A nanobody against a glutamate-bearing patch of an ArsR family regulator

A glutamate at the end of a helix, beside a run of leucines, was the most distinctive residue of this site. The target was an ArsR family DNA-binding transcriptional regulator from Micrococcales, possibly a single domain of it, and the binder was a 118-residue nanobody. All structures and binding effects here were computed, and none has been tested by experiment.

Target sequence: MLIIASRVDVMNRLGRAMSDPTRSRILLTLLEAPAHPAELAEALGLTRSNVSNHLACLRDCGIAVAIPEGRQTRYEIADPHLSRALTALVDTTLAVNEDAPCLDPACSVPGCCETGAGA

Starting nanobody: EVQLQASGGGLVQPGGSLRLSCAASGIYLFTFITSWYRQAPGKQREVVATIDSRGSTNYQDSVEGRFTISRDMAKNTVYLQMNSLKPEDTAVYFCNARSRFFPGRQYWGQGTQVTVSS

Predicted complex (target, then binder):
Amino acid sequence: MLIIASRVDVMNRLGRAMSDPTRSRILLTLLEAPAHPAELAEALGLTRSNVSNHLACLRDCGIAVAIPEGRQTRYEIADPHLSRALTALVDTTLAVNEDAPCLDPACSVPGCCETGAGA
Amino acid sequence: EVQLQASGGGLVQPGGSLRLSCAASGIYLFTFITSWYRQAPGKQREVVATIDSRGSTNYQDSVEGRFTISRDMAKNTVYLQMNSLKPEDTAVYFCNARSRFFPGRQYWGQGTQVTVSS
């Protein structure tokens, strides 16, 4: 049964989706046009299985929808509000310290500064 | 596949009007920077009007006040309304869509001829 995610849950799901560089590239590609997994793999220089895993994540988070199209599946951003928000996000300028990674090992905040691979 | 279909050109007398259309398929045009270019015989292609993803417009000095670029998001189409046409506006007109996210990615439509003569 599909339910409407709470506003906090929307924020958390988007954060997870954007936390992976490859998944972010897939999102930006989908922002420009709907796409089949093969097209994404070719355009981004990725394997079909890698693309499929990331698309499953986006679909399961409610961020992308899968639409059957003949023998392939077309993916697109699930909601026009999300498309507008991602477009505005990309227009954002961040002043960053390249020597201070966002996930700082010295950070003591629980659940904030952990990495999936390094933790 | 991505296609930009430019149309609406023709022969018109000085002072007349034309509206060019550029219909896109295979991309969501509103996320691109969209421009109209023109190329007169023996001259280099030049930008005439641009509309960015936020709707902000820019015009070549020679056409400002006479030409208006606009878009219809529902029809995935960008337009160039050309009023007070002059013989010097005679050219092949092209639409262009340029990606904001991926440098170097852009698409061109086929040209449409505009001829202004008495």
């Amino acid at each position: 049964m599909l339910i409407i995610a709470s506003r906090v849950d929307v924020m958390n799901r988007l954060g997870r989706a954007m936390s992976d560089p490859t998944r972010s590239r897939i999102l930006l590609t989908l922002l420009e046009a709907p796409a089949h997994p093969a097209e994404l793999a070719e355009a981004l220089g990725l394997t079909r299985s890698n693309v499929s895993n990331h698309l499953a994540c986006l679909r399961d988070c409610g961020i992308a929808v899968a639409i059957p199209e003949g023998r392939q599946t077309r993916y697109e951003i699930a909601d026009p509000h999300l498309s507008r928000a991602l477009t505005a996000l990309v227009d954002t300028t961040l002043a960053v310290n390249e020597d201070a990674p966002c996930l700082d090992p010295a950070c003591s905040v629980p659940g904030c500064c952990e990495t999936g691979a390094g933790a | 596949e991505v296609q930009l279909q430019a149309s609406g050109g023709g022969l018109v007398q000085p002072g007349g009007s034309l509206r060019l259309s550029c219909a896109a398929s295979g991309i969501y045009l509103f996320t691109f920077i969209t421009s109209w270019y023109r190329q007169a015989p023996g001259k280099q292609r030049e930008v005439v009007a641009t509309i960015d993803s936020r709707g902000s417009t820019n015009y070549q000095d020679s056409v400002e006040g006479r030409f208006t670029i606009s878009r219809d998001m529902a029809k995935n189409t960008v337009y160039l309304q050309m009023n007070s046409l002059k013989p010097e506006d005679t050219a092949v007109y092209f639409c262009n869509a340029r990606s904001r996210f991926f440098p170097g990615r852009q698409y061109w439509g086929q040209g449409t001829q505009v001829t202004v003569s008495s």

Numbering runs sequentially along each chain and follows no antibody scheme. The glutamate was target E32, initially approached by binder Y28 and F32 in CDR1 and by S99, F101, F102 and R105 in CDR3. Binder R100 formed a salt bridge with target D91. All changes were made in the binder, and each mutant was compared with the parent sequence, meaning the best design so far.

The first mutant combined I27R, Y28F and S99D. Binder I27 had grazed target E32 and A33, Y28 had lain against target L31 through P34 with a backbone hydrogen bond to E32, and S99 had hydrogen-bonded to E32. The combination was predicted to weaken binding, and no reliable pose emerged. An aspartate beside the target's glutamate could be repulsive, but no single change could be blamed.

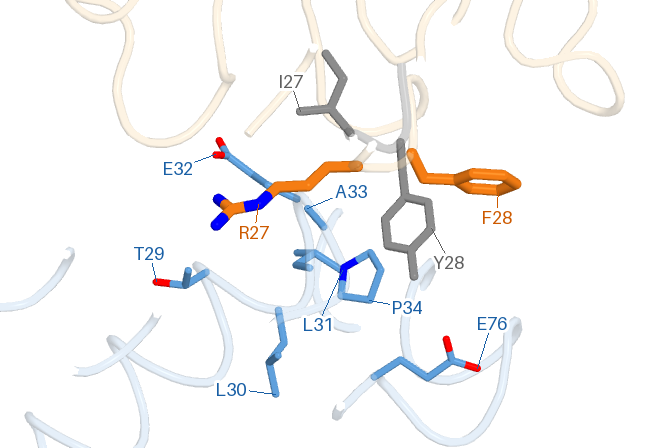
Y28F and I27R, laid onto the parent's pose near target L31 to P34, with old side chains gray, new ones orange and target residues blue, as in all close-ups. Dashes in these pictures mark polar contacts in a single prediction; the text counts only contacts that most of the models share.

Y28M, F32L and F101G came together. Besides Y28, they replaced binder F32, which rested on target E32, and F101, which met target L28, L31, E32 and V90. Predicted binding was diminished, and the complex could not be modeled confidently. Losing so much aromatic surface at once was a plausible cause.

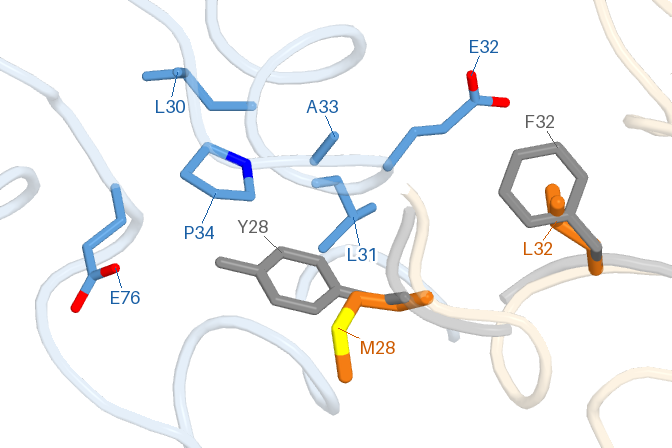
Y28M and F32L, laid onto the parent's pose near target E32, A33 and P34.

Y28K alone put a lysine where the tyrosine had covered target L31 through P34. It was predicted to weaken binding. No dependable pose resulted, and a flexible chain may have been a poor substitute for the ring, despite a charge complementary to target E32.

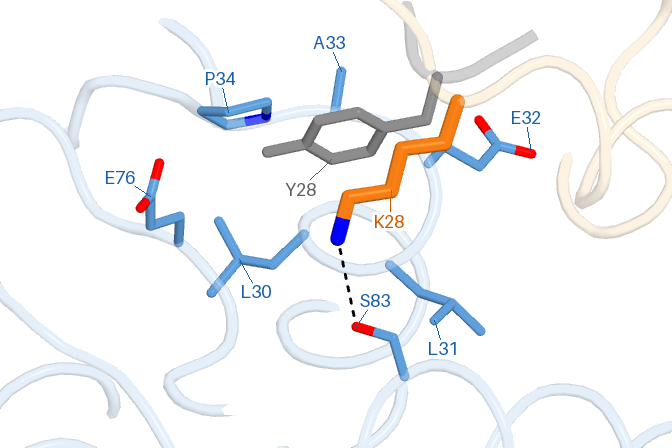
Y28K beside target L31 to P34 and S83.

F32L exchanged the binder ring resting on target E32 for a branched side chain. This was predicted to diminish binding, leaving the placement uncertain. The ring may have shielded the glutamate or supported the binder's loops in a way leucine could not.

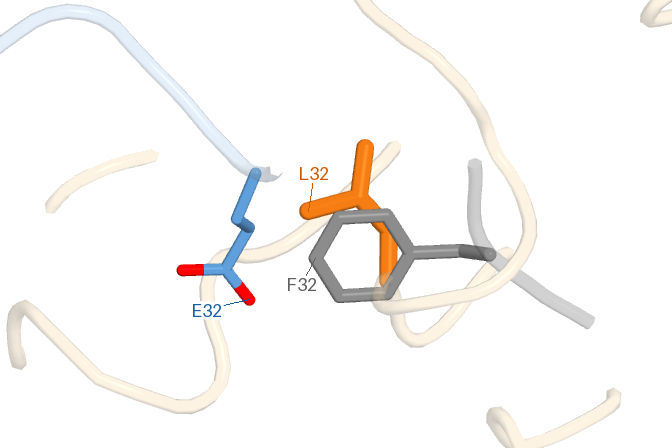
Binder F32L beside target E32.

F101V shortened the residue that spanned target L28, L31, E32 and V90. Binding was predicted to weaken, with no trustworthy pose. Valine is also hydrophobic, but it probably lacked the reach to fill this largely nonpolar patch.

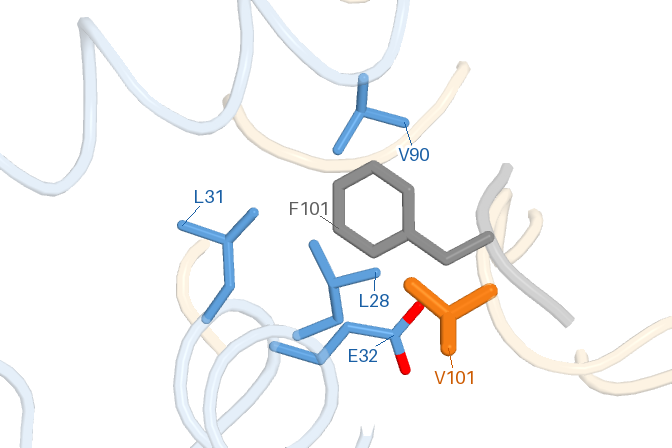
F101V among target L28, L31, E32 and V90.

S99N replaced the serine hydrogen-bonded to target E32 with a larger polar residue. The amide was predicted to diminish binding and gave no settled complex. Asparagine can donate hydrogen bonds too, so the position seemed to need serine's small size or particular geometry.

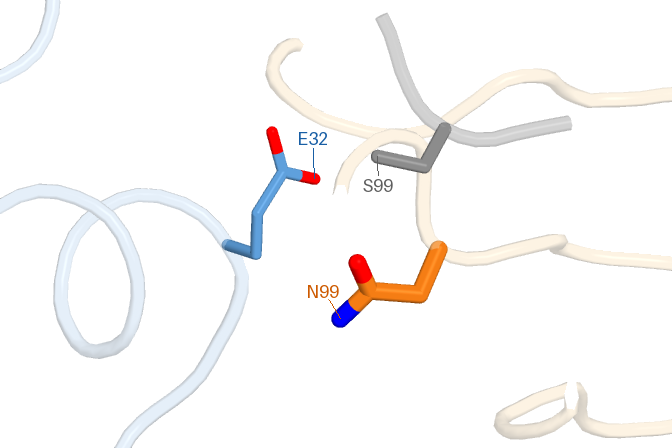
S99N beside target E32.

Y28E brought an acid to the tyrosine's place along target L31 through P34. The prediction was for weaker binding, again without a credible pose. Repulsion from target E32 may have contributed, although lysine had also fared poorly, making the lost ring the simpler shared explanation.

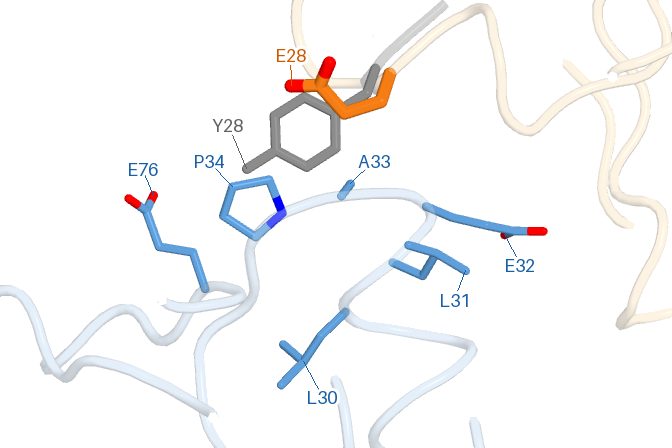
Y28E beside target L31 to P34.

F102L altered the ring lying against target L28, T29 and E32. Predicted binding was essentially unchanged, and the starting design remained the parent sequence. The leucine settled against target A43, and binder R100 gained a backbone hydrogen bond to target E32. Meanwhile, binder F101 lost target L31 and binder R105 lost its salt bridge with E32, so gains and losses may have canceled.

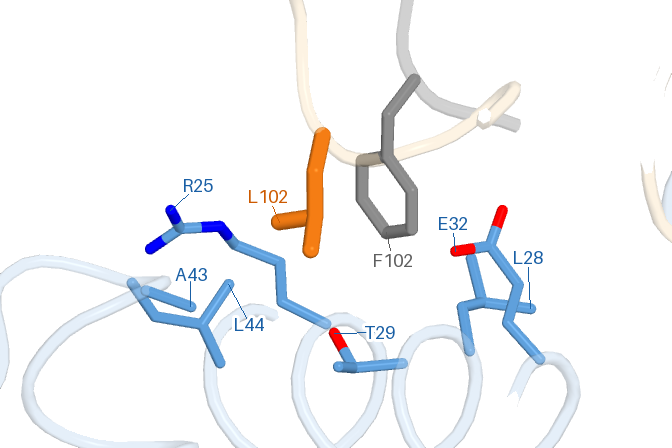
F102L near target L28, T29, E32 and A43.

T31V swapped a hydroxyl for a methyl group on a CDR1 residue that had only brushed target L31, E32 and T87. It was predicted to boost binding and was carried forward. The valine sat firmly against target L31 and E32. Since threonine and valine are nearly the same shape, the gain probably came from presenting a nonpolar surface to the leucine.

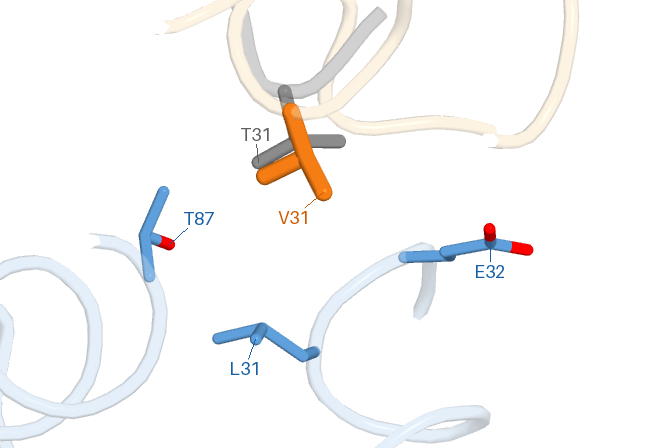
Binder T31V near target L31, E32 and T87.

F102R introduced a charge where the phenylalanine now touched target L28, T29, E32 and L44. This mutant was predicted to weaken binding and could not be placed reliably. Together with the tolerated leucine, it suggested that this spot preferred a nonpolar side chain, even with a glutamate nearby.

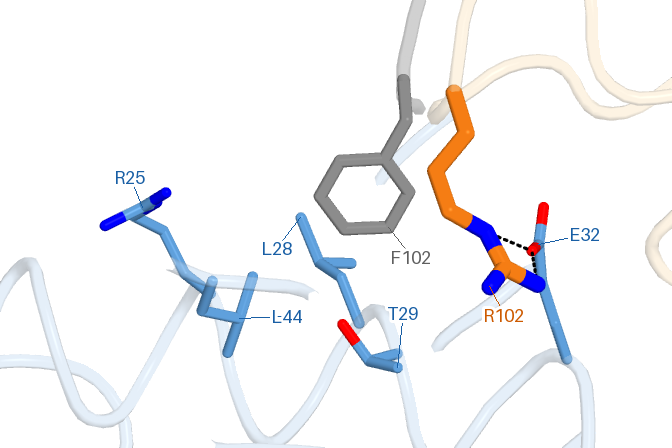
F102R near target L28, T29, E32 and L44.

G26I added a side chain to a CDR1 glycine that had just skimmed target A33. The change was predicted to strengthen binding and joined T31V in the parent sequence. The isoleucine itself made only glancing contact with target E32, A33 and P34. However, binder Y28 gave up its packing on those residues and met target S83, binder V31 reached target T87, and binder S53 in CDR2 hydrogen-bonded to target D91. The benefit may therefore have been indirect, through a repositioned loop.

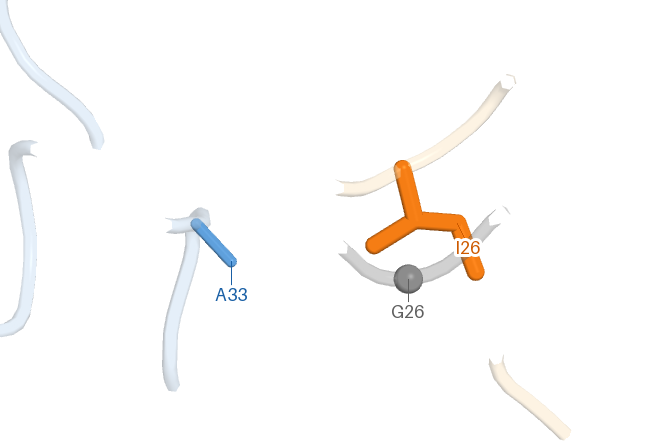
G26I beside target A33.

Y28R, F30Y and F102L were made together. Binder Y28 had been touching target L31 and S83 while keeping its backbone bond to E32, F30 had scarcely reached target T87, and F102 had rested on target T29, E32 and L44. The set was predicted to boost binding, and all three changes were kept.

Binder R28 retained the backbone bond and added hydrogen bonds to target S83 and the backbone of target L31. Binder Y30 lay against target T87 and hydrogen-bonded to the backbone of target R84, while L102 met target T29 and A43. Binder R100 gained its backbone bond to target E32, although contacts of binder V31 with target T87 and binder M73 with target R84 disappeared. The new polar contacts were a plausible source of the gain, but none was isolated. Arginine offers more hydrogen-bond donors than the lysine tried earlier, and it also entered a different background.

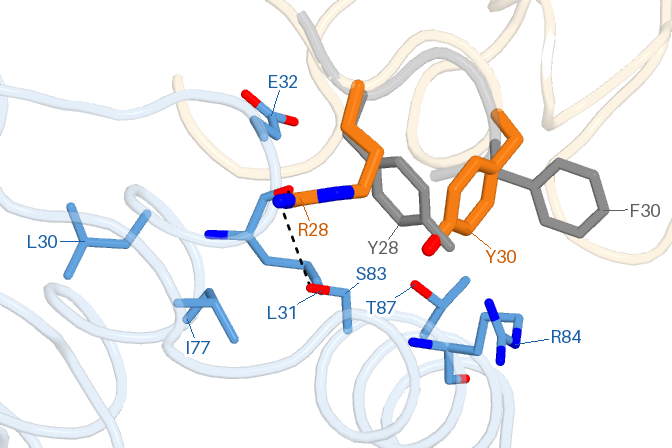
Y28R and F30Y near target L31, E32, S83, R84 and T87.

R105D reversed the charge of a CDR3 residue that by now only skirted target A43. It was predicted to diminish binding. The aspartate made no lasting contact with the target, and binder F101 gained a backbone hydrogen bond to target E32. These contacts did not explain the decline, though longer-range repulsion from the target's acidic residues might.

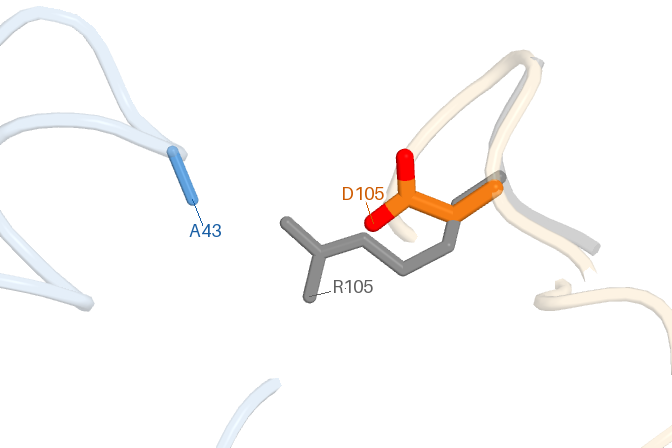
R105D near target A43.

S99I placed a branched hydrocarbon where serine hydrogen-bonded to target E32. Binding was predicted to weaken sharply, and no convincing pose remained. Isoleucine removed the donor and added bulk, which, as with asparagine, suggested a tight space suited to a small hydroxyl.

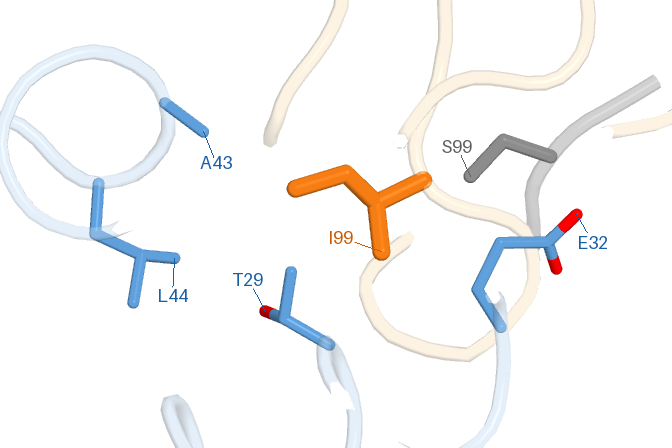
S99I near target T29, E32, A43 and L44.

L102Y restored a ring, now bearing a hydroxyl, where leucine contacted target T29 and A43. The mutant was predicted to diminish binding. Tyrosine hydrogen-bonded to target T29 and lay against T29 and L44, but binder R100 lost its backbone bond to target E32. Since phenylalanine had also lacked that bond yet had matched leucine earlier, the added polar group may have been part of the cost.

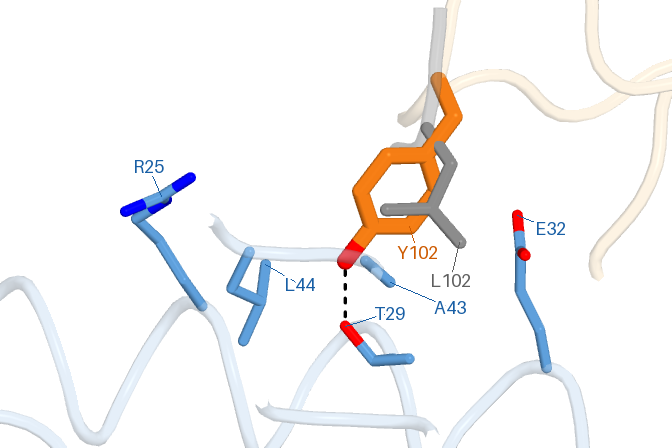
L102Y near target T29, E32, A43 and L44.

V31I lengthened the binder valine that sat against target L31 and E32. A large loss of binding was predicted. The isoleucine kept those contacts and reached target T87, and binder R28 gained a hydrogen bond to the backbone of target L30. Crowding was possible, but the contacts alone did not account for the drop.

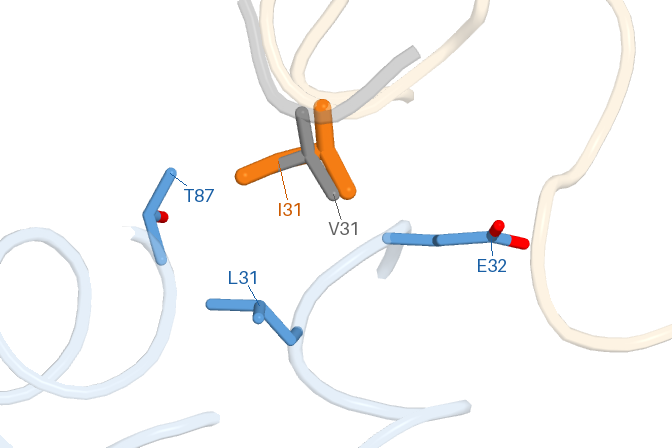
Binder V31I near target L31, E32 and T87.

The best design overall carried G26I, Y28R, F30Y, T31V and F102L. Together these changes were predicted to strengthen binding greatly relative to the start, although confidence in the modeled interface was only moderate.

Final nanobody: EVQLQASGGGLVQPGGSLRLSCAASIIRLYVFITSWYRQAPGKQREVVATIDSRGSTNYQDSVEGRFTISRDMAKNTVYLQMNSLKPEDTAVYFCNARSRFLPGRQYWGQGTQVTVSS

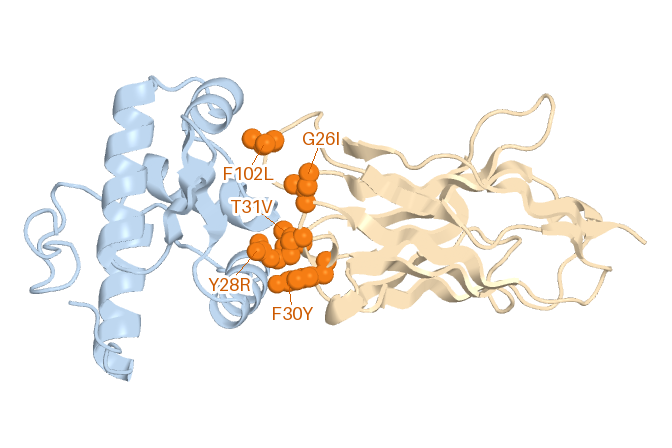
The final complex, with the target pale blue, the binder pale orange and side chains that differ from the start as orange spheres.

The predictions favored a binder that enclosed target E32, using a small hydroxyl at binder position 99, an aromatic ring at 32 and backbone hydrogen bonds from 28 and 100. The neighboring nonpolar surface was best served by phenylalanine at binder position 101 against target L28 and V90, valine at 31 against target L31, and leucine or phenylalanine at 102 near target T29. Isoleucine was preferred to glycine at binder position 26. Along the target helix from S83 to D91, the favored design offered polar partners: R28 and Y30, supported only as part of a combined change, and S53 and R100, never varied themselves.

The models argued against larger side chains at binder positions 31 and 99, smaller ones at 32 and 101, arginine or tyrosine at 102, lysine or glutamate in place of Y28, and an acid at 105. Near target E32, they favored close fit and well-placed hydrogen bonds over simply adding positive charge.